The surface this binder covers is mostly two helical stretches of the target, greasy along the middle, with an adjoining loop and a few polar or charged groups at the edges. The target was a STAS domain-containing protein from a Solirubrobacterales bacterium, and the binder was a nanobody of 116 residues. All the structures and binding outcomes described here were computed; nothing was measured.

Target sequence: MALLMIEKSEMTFDLVESDGHSVTVTIRGELDMTNVDELSAAVAPHLDREPARLIVDVHDLRFADSSAIALWVQWATRVPDIELRDVPALLRRVVESMGLADTLKVA

Starting nanobody: QVQLVESGGGLVQPRGSLRLSCAASGFDIWEAIFSWYRQAPGKEREMVSTIFSFLGFINYSDSVKGRFTISRDNAKNTVYLHMNSLKPEDTAVYYCNAFLAFKDPWGQGTQVTVSS

Predicted starting complex, target first:
């Protein structure tokens, strides 16, 4: 196991598939350009199975940058029934400014 | 140090034109989601236009579509709002905002007044 020598933002996530062909991604910490590719790679196989619904739970997300927004927009093109749950006010404002509140179903 | 500085506001006659500038320092404008907001006296701040160059994305509020154009100049690290066919209802303080990693800077605002 190699020790990382360059600091990366702390982010953790869980993936759960349910019998209803839904995928839930729970994201915690700080999602940004230093770690967004790790999340993208982990979720991609689940999206390849063409789930009917994608739920992105961001209750414990302390921060997201524009790379996170870009990733969620890409997911929306794969799974039209996408929902962002427990979205912090800052992220809600940004998604709304892009005219994407209905597309990402910000709750 | 991340900073946004608006300029270009002023007094203009109805149907006139004005160009607002938002000069960014401390970060590359390509990486951020930029928005213009405005706030008229006694009203809530409202989105006017948003640009996210990375995705090739541009959005406008319904109240300004066809009259305003958002653009950027990478060499000057500046975002513009070209305002045409101005109306008295466009009178407001206009703010530039950027969303980027770990920061959500706002400018101090520039006043646009369209004479009645």
């Amino acid at each position: 196991m190699a020790l990382l020598m360059i600091e990366k933002s702390e982010m953790t996530f869980d993936l759960v598939e349910s019998d209803g062909h839904s995928v839930t991604v729970t994201i915690r910490g700080e999602l940004d350009m230093t770690n967004v590719d790790e999340l993208s790679a982990a979720v991609a196989p689940h999206l390849d199975r063409e789930p009917a619904r994608l739920i992105v739970d961001v209750h414990d997300l302390r921060f997201a940058d524009s790379s996170a927004i870009a990733l969620w927009v890409q997911w929306a093109t794969r799974v039209p029934d996408i929902e962002l749950r427990d979205v912090p006010a800052l992220l809600r404002r940004v998604v709304e400014s892009m005219g994407l509140a209905d597309t990402l179903k910000v709750a | 140090q991340v900073q946004l500085v608006e300029s270009g506001g002023g007094l203009v006659q109805p149907r006139g034109s004005l160009r607002l500038s938002c000069a960014a320092s401390g970060f590359d404008i390509w990486e951020a989601i930029f928005s213009w907001y405005r706030q008229a006296p006694g009203k809530e701040r409202e989105m006017v236009s948003t640009i996210f160059s990375f995705l090739g994305f541009i959005n406008y509020s319904d109240s300004v579509k066809g009259r305003f154009t958002i653009s950027r100049d990478n060499a000057k690290n500046t975002v513009y709002l070209h305002m045409n066919s101005l109306k008295p209802e466009d009178t407001a303080v206009y703010y530039c905002n950027a969303f980027l990693a770990f920061k959500d800077p706002w400018g101090q605002g520039t006043q646009v007044t369209v004479s009645s």

Numbers run sequentially along each chain as shown, not by an antibody scheme.

In the starting model, the binder's CDR1 placed I33 against target residues S66, I69, V94 and M98, while the backbone of E31 hydrogen-bonded to S66. CDR2 laid F52, F54, L55 and F57 over A70, V73 and M98, and the side chains of T50 and N59 hydrogen-bonded to the backbone of S97. CDR3 put F99 into the greasy center and F102 against F63. At the rim, the binder's D104 formed a salt bridge with the target's R93, which also took hydrogen bonds from Y37 and N97.

Each round tried one or more substitutions on the incumbent, the best design so far.

## Round 1

Three substitutions went in together: F to L at position 57, N to I at 97, and F to V at 99. F57 had packed on M98, N97 had hydrogen-bonded to R93, and F99 had covered A64, D65, I69, L90, L91 and V94.

Taken together, they appeared to disfavor binding strongly, by prediction, and the incumbent stood. The model no longer settled on a reliable placement, so there were no new contacts to read. One likely factor is size, since valine fills much less space than phenylalanine.

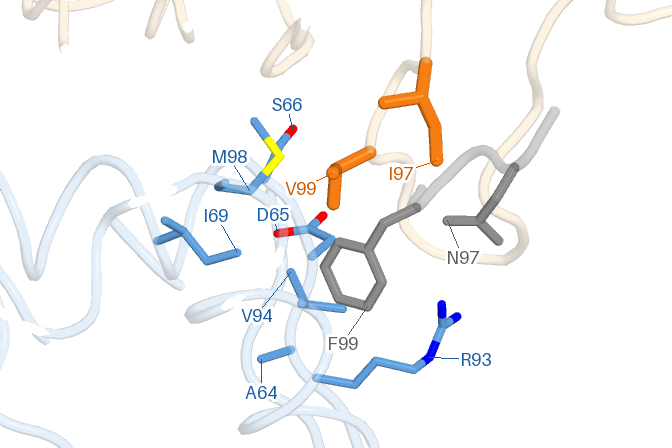
Close-up of F99V and N97I, with the old side chains in gray, the new ones in orange and target residues including A64, I69, R93 and V94 in blue. Dashes in these pictures mark polar contacts in a single prediction; the text counts only contacts that most of the models share.

## Round 2

Both substitutions fell in CDR3: F to M at position 102, which had packed on F63, and D to S at 104, which had packed on L90 and held the salt bridge with R93.

With this pair, the overall complex was predicted to be far more loosely bound. The incumbent stayed, and again no dependable pose emerged. Serine carries no charge, so it could not have kept the salt bridge, which may have mattered here.

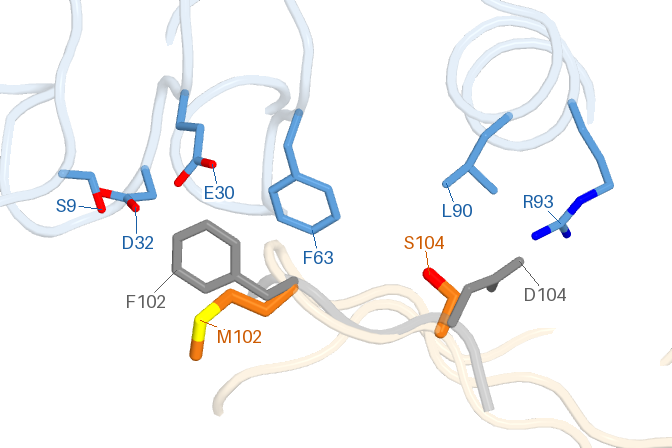
Close-up of F102M and D104S, the variant laid onto the earlier design's pose, near F63, L90 and R93.

## Round 3

This round combined S to G at position 35, F to L at 52, and A to K at 101. S35 had only grazed S97, F52 had packed on S66, A70 and M98, and A101 had sat against D65.

Quick pass on the trio: predicted to hurt binding badly. The incumbent held. On charge alone, a lysine near D65 might have looked attractive, but the binding mode was lost and the contacts cannot say which substitution was responsible.

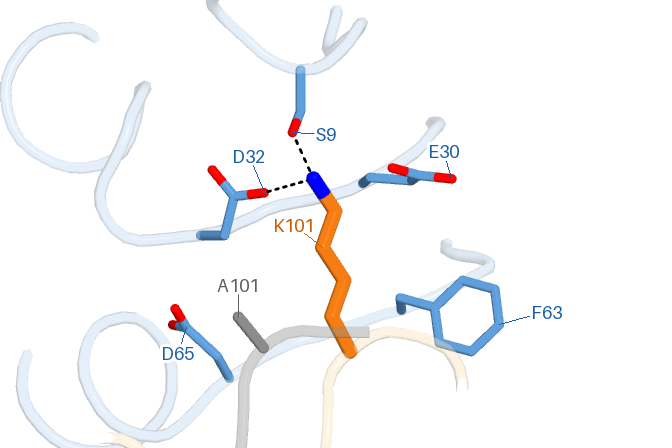
Close-up of A101K, near F63 and D65 of the target.

## Round 4

F to M at position 102 returned, this time with F to L at 54. F54 had packed on A70, and F102 on F63.

Introducing this pair was predicted to raise binding to the target by a large margin, so the new design became the incumbent. M102 now packed on F63, A64 and L91, with a backbone-to-backbone hydrogen bond to A64, while L54 only brushed A70. Y37 lost its packing on R93. Methionine's long, flexible side chain may have followed that loop better than a rigid ring, though the two substitutions were not separated.

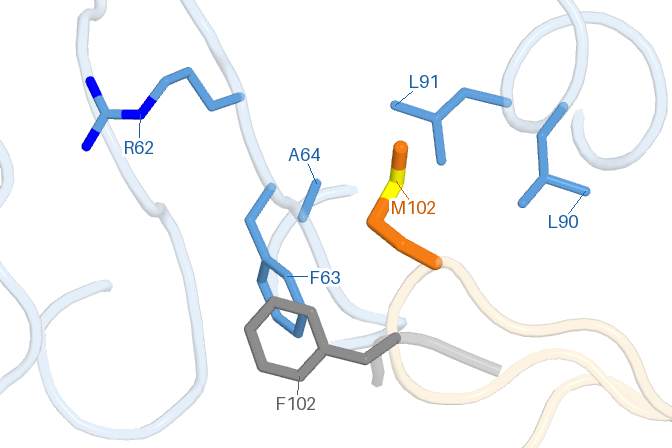
Close-up of F102M, the old binder laid onto the new pose, near F63, A64 and L91.

## Round 5

On the new incumbent, F to V at position 99 was tried again, now with L to E at 100. F99 packed on D65, S66, I69, L90, L91 and V94. L100 contributed a backbone-to-backbone hydrogen bond with S66.

Taken together, the two appeared, in the prediction, to disfavor binding strongly. The incumbent stood, and the model gave no trustworthy pose. Valine's smaller bulk is again a reasonable suspect, but the new negative charge at 100 may have contributed.

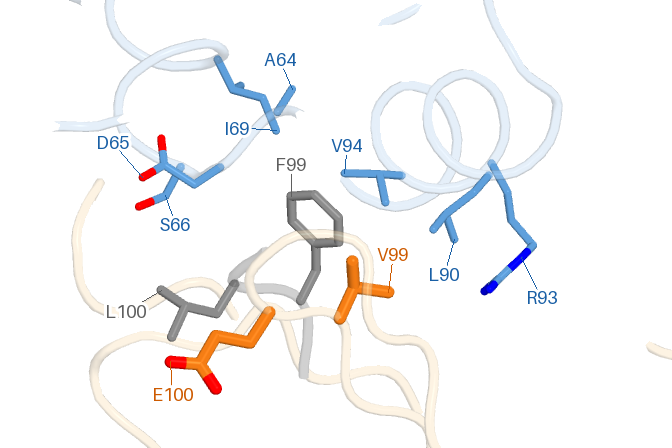
Close-up of F99V and L100E, near D65, S66, I69 and V94.

## Round 6

Here came L to I at position 54, F to L at 57, and L to M at 100. L54 brushed A70, F57 packed on M98 and L100 of the target, and the binder's own L100 held its backbone bond to S66.

With these three, the overall complex was predicted to be about as tightly bound as before, and the incumbent was kept. I54 grazed S66 and A70, and L57 kept both of F57's partners, but M100 lost steady contact. One greasy side chain replaced another at every position, which may be why so little changed.

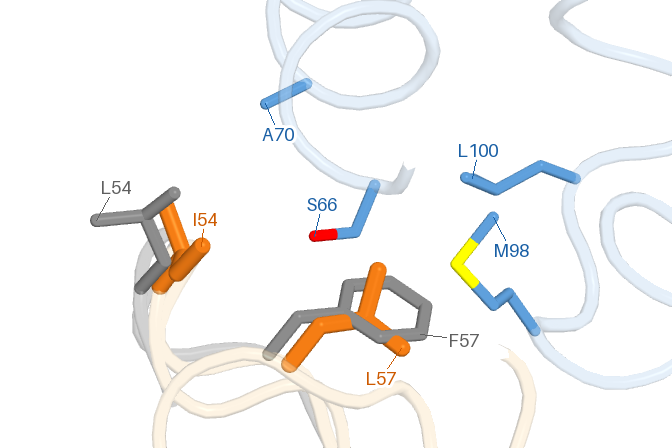
Close-up of F57L and L54I, near S66, A70, M98 and L100.

## Round 7

The substitutions were N to M at position 59, N to Q at 97, and A to N at 101. The N59 side chain bonded to the backbone of S97 and packed on M98, N97 bonded to R93, and A101 packed on F63.

Quick pass on this set: predicted to hurt binding badly. The incumbent stayed, with no reliable pose for the variant. Methionine cannot replace asparagine's side-chain hydrogen bond, which may be part of the cost.

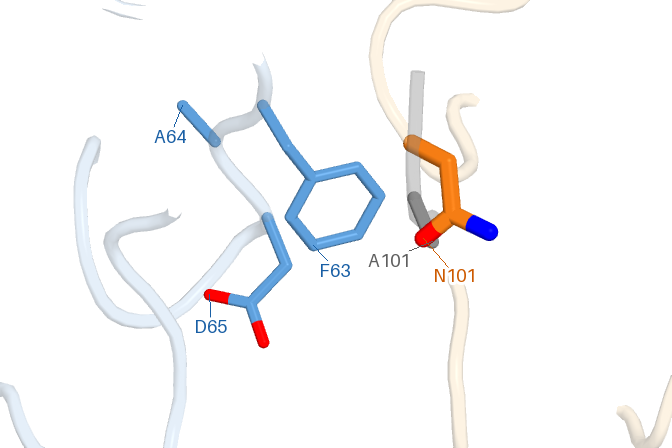
Close-up of A101N, near F63, A64 and D65.

## Round 8

E to N at position 31 was paired with D to L at 104. E31 touched S66 through its backbone, and D104 packed on L90 and paired with R93.

Introducing both was predicted to lower binding to the target sharply, and the incumbent stood. This time the pose was readable. N31 kept the backbone bond to S66, but L104 only brushed V94. I33 lost V94, Y37 exchanged its R93 hydrogen bond for packing on S97, and T50 lost its packing there. Since the contact at 31 survived, the uncharged leucine at 104 is the likelier culprit, though that remains an inference.

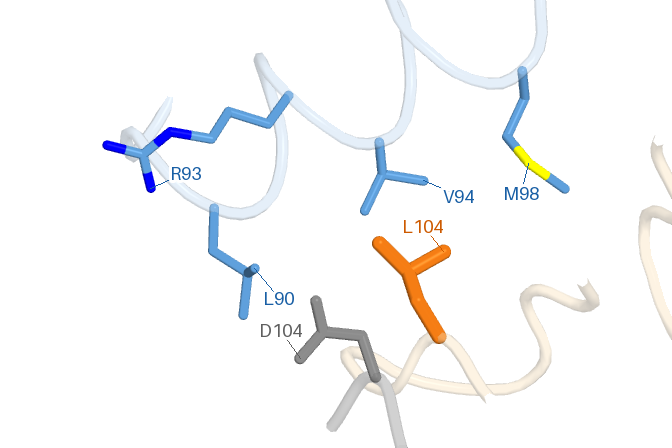
Close-up of D104L, near L90, R93 and V94.

## Round 9

Two CDR2 substitutions came next: F to Y at position 52, which had packed on S66, A70 and M98, and N to K at 59, which had bonded to the backbone of S97 and packed on M98.

Taken together, they appeared to disfavor binding strongly, again by prediction. The incumbent held, and the interface could not be modelled with confidence. Lysine brings a positive charge beside the greasy M98, a plausible penalty.

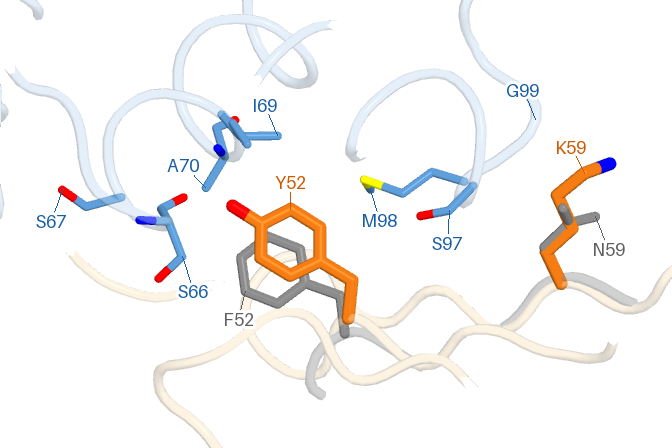
Close-up of F52Y and N59K, the variant laid onto the earlier design's pose, near A70, S97 and M98.

## Round 10

This set was S to T at position 35, L to I at 55, and L to P at 100. S35 hydrogen-bonded to S97, L55 packed on A70 and V73, and L100 used its backbone to hold S66.

With all three, the overall complex was predicted to be much more loosely bound. The incumbent stayed, and no dependable contacts appeared. Proline restricts the backbone, an obvious risk at a position that works through its backbone.

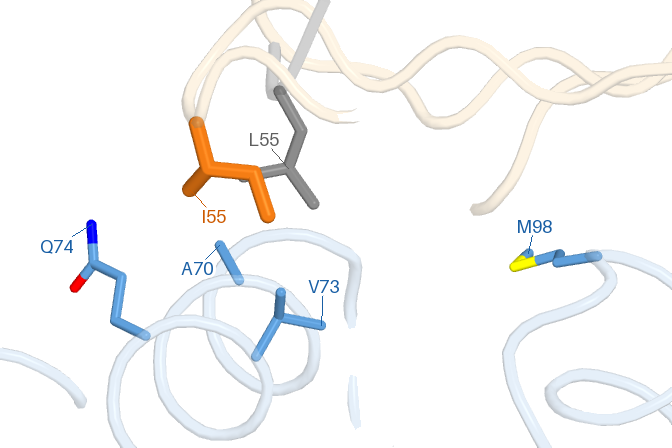
Close-up of L55I, near A70, V73 and M98.

## Round 11

I to F at position 33, N to W at 59, and A to V at 101 were tried together. I33 packed on S66, I69, V94 and M98, N59 bonded to the backbone of S97, and A101 packed on F63.

Quick pass on the three: predicted to hurt binding badly, leaving the incumbent in place. The model found no convincing pose. All three new side chains are bulkier than the old ones, so crowding is a fair guess.

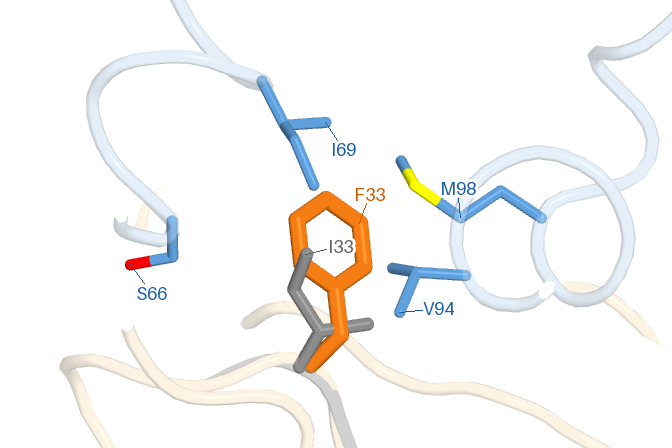
Close-up of I33F, the variant laid onto the earlier design's pose, near S66, I69, V94 and M98.

## Round 12

Three CDR3 substitutions followed: L to I at position 100, A to G at 101, and D to I at 104. Their predecessors held S66 by backbone, packed on F63, and paired with R93, respectively.

Introducing them was predicted to lower binding sharply. The incumbent stood, without a reliable variant pose. Isoleucine cannot form a salt bridge, so position 104 is again a suspect, but not an isolated one.

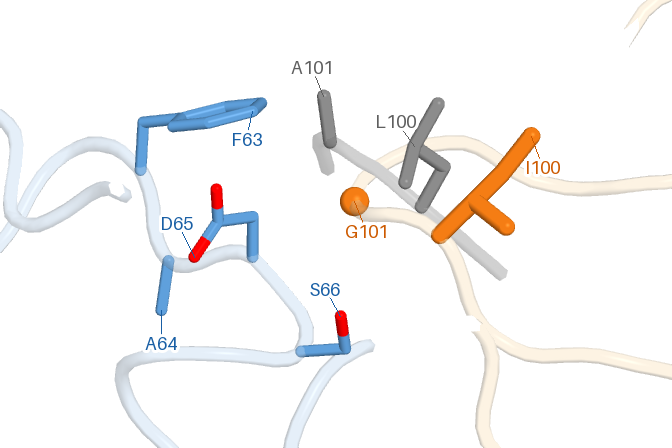
Close-up of A101G and L100I, near F63, D65 and S66.

## Round 13

F to Y at position 57 was joined by N to K at 59. F57 packed on M98 and L100, and N59 bonded to the backbone of S97.

Taken together, they appeared in the prediction to disfavor binding strongly, and the incumbent remained. No steady pose survived. This was the second poor showing for lysine at 59, consistent with a charge being unwelcome there, though each time it had a partner.

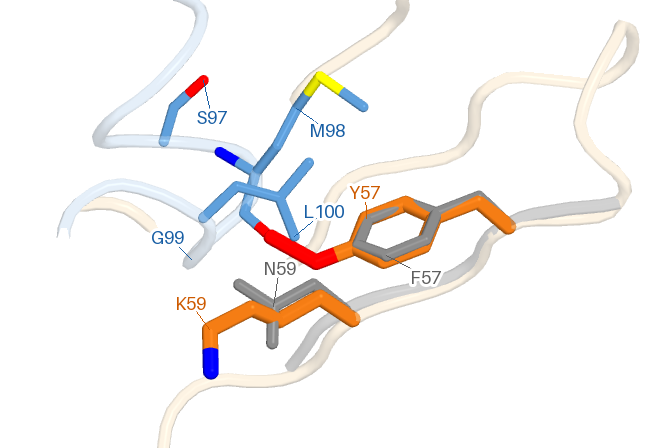
Close-up of F57Y and N59K, near S97, M98 and L100.

## Round 14

I to H at position 33, F to Y at 57, and F to W at 99 each altered a side chain on the greasy surface. I33 and F99 shared S66, I69 and V94, while F57 covered M98 and L100.

With this set, the overall complex was predicted to be far more loosely bound. The incumbent stayed, and the pose was unreliable. Histidine is more polar than isoleucine, a likely handicap in that setting.

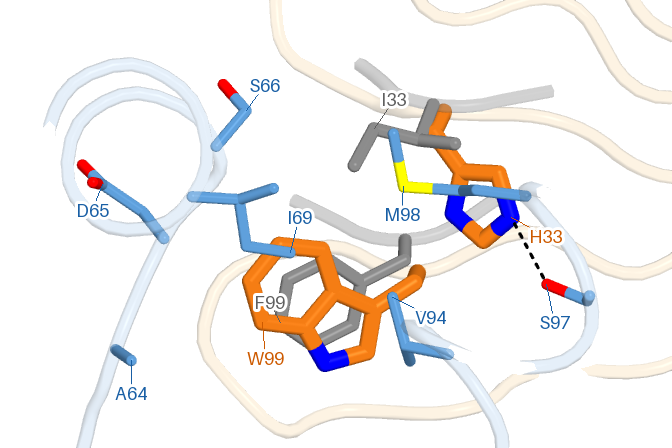
Close-up of F99W and I33H, near S66, I69, V94 and M98.

## Round 15

F to L at position 52 and D to S at 104 had each appeared before, in different company. F52 packed on S66, A70 and M98, and D104 on L90, with its salt bridge to R93.

Quick pass on the pair: predicted to hurt binding badly. The incumbent held. L52 now packed on A70 and V73, but S104 made no steady contact. Y37 and M47 gained contacts with S97 and M98, while I33 lost V94, and the R93 bond of Y37 and the S97 bond of T50 disappeared. Losing the charge pair at 104 may have outweighed the gains.

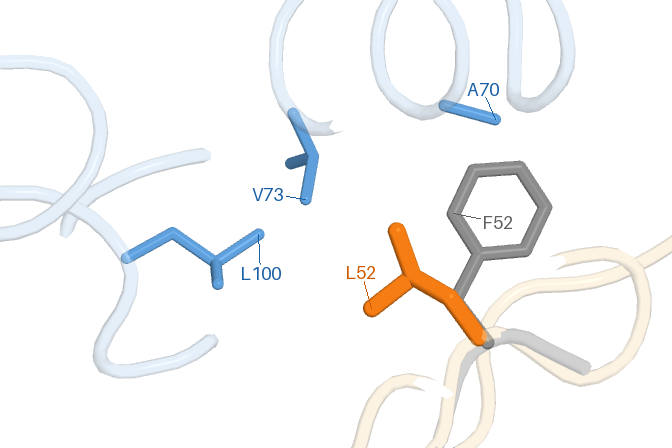
Close-up of F52L, the old binder laid onto the new pose, near A70, V73 and L100.

## Round 16

The substitutions were L to I at position 55, F to W at 57, and A to G at 101. L55 packed on A70 and V73, F57 on M98 and L100, and A101 on F63.

Introducing them was predicted to raise binding to the target, a plain improvement, and the result became the incumbent. I55 kept its partners. W57 kept both of its own and added a side-chain hydrogen bond to the backbone of M98. G101 made only light contacts, and M102 lost its bond and packing at A64. Tryptophan can pack and hydrogen-bond at once, which may explain part of the gain.

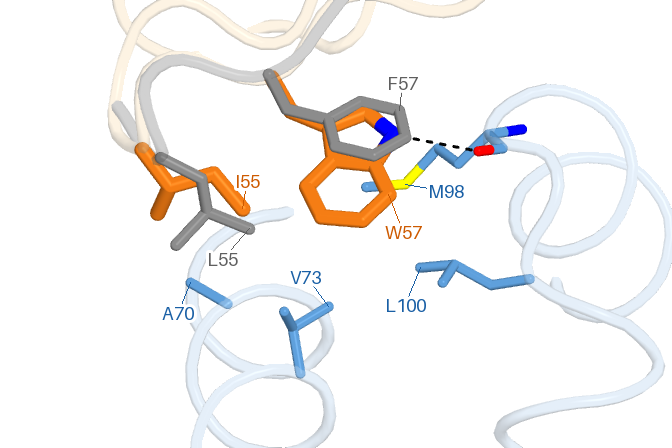
Close-up of L55I and F57W, near A70, V73, M98 and L100.

## Round 17

E to R at position 31, F to V at 34, and F to I at 52 were next. E31 held S66 by its backbone, F34 had no steady contact, and F52 packed on S66, A70 and M98.

Taken together, they appeared to favor binding, again by a plain predicted margin, and this design became the incumbent. The pose shifted. R31 kept the backbone bond, V34 still touched nothing steadily, and I52 packed on A70, V73 and L100. Y37 gave up R93 for the backbone of S97, M47 gained M98, I33 lost V94, and S35 lost its S97 bond. The contacts do not single out one substitution as the cause.

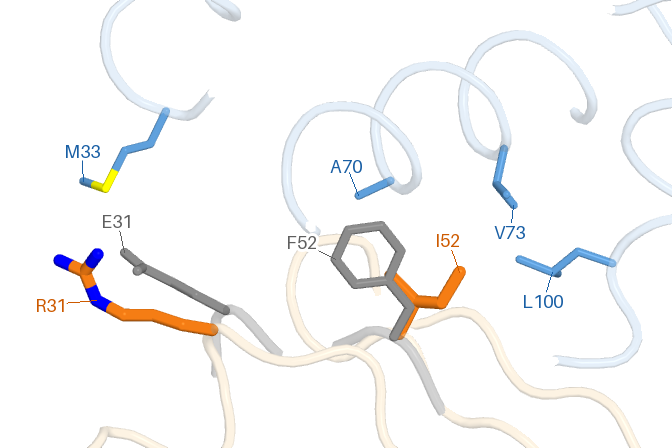
Close-up of F52I and E31R, the old binder laid onto the new pose, near M33, A70, V73 and L100.

## Round 18

F to L at position 99, L to I at 100, and D to V at 104 were tried on the shifted pose. F99 packed on D65, S66, I69, V94 and M98, L100 held S66 by backbone, and D104 no longer had a steady contact.

With these three, the overall complex was predicted to be far more loosely bound, so the incumbent stood. L99 kept S66, V94 and M98 but lost D65 and I69. I100 only grazed S66, and V104 grazed M98. N97, G101 and M102 gained contacts, while Y37, M47 and I52 lost some. Leucine's smaller, ringless side chain may have covered the center less well.

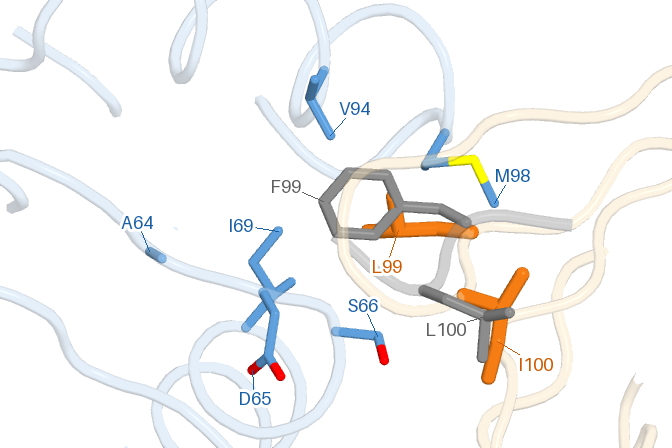
Close-up of F99L and L100I, near D65, S66, I69, V94 and M98.

## Where the design ended

The best design overall was the one from round 17, predicted to bind far better than the starting nanobody.

Final nanobody: QVQLVESGGGLVQPRGSLRLSCAASGFDIWRAIVSWYRQAPGKEREMVSTIISLIGWINYSDSVKGRFTISRDNAKNTVYLHMNSLKPEDTAVYYCNAFLGMKDPWGQGTQVTVSS

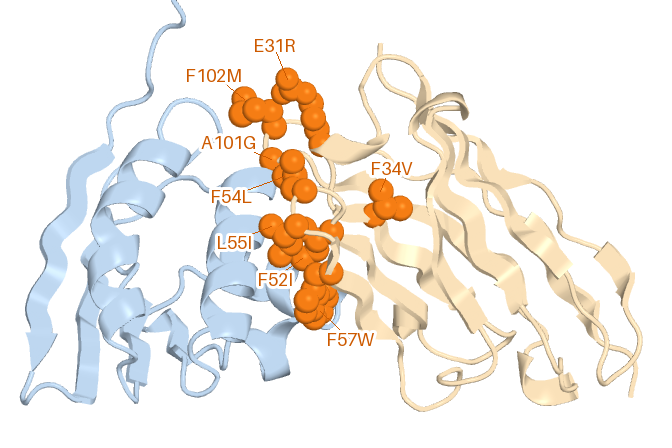
The whole final complex, target in pale blue and binder in pale orange, with the side chains that differ from the start as orange spheres.

## What this target wants from a binder

The predictions favored a greasy core with a few well-placed hydrogen bonds. F99 sat at its center, and valine, leucine and tryptophan there all came with large predicted losses, always alongside other changes. I33 beside it fared no better as phenylalanine or histidine.

Over A70, V73 and L100, CDR2 wanted greasy side chains of the right shape. Isoleucine at 52 and 55 and tryptophan at 57 were in the final design. Leucine at 57 was tolerated in one set, but tyrosine there failed in both of its sets.

For hydrogen bonding, the predictions favored keeping N59, whose side chain reached the backbone of G99 in the final model. Methionine, lysine and tryptophan all failed there in combination. T50 similarly reached the backbone of M98, but was never varied. At 100, backbone contact with S66 mattered more clearly than the side chain, although methionine lost that contact at little predicted cost.

Near F63, methionine at 102 and a small residue at 101 looked best. Lysine, asparagine and valine at 101 all appeared in failed sets, and glycine had mixed results. D104 is best left alone: every replacement coincided with a large predicted loss, even after its salt bridge to R93 had gone, so that bridge cannot be the whole explanation.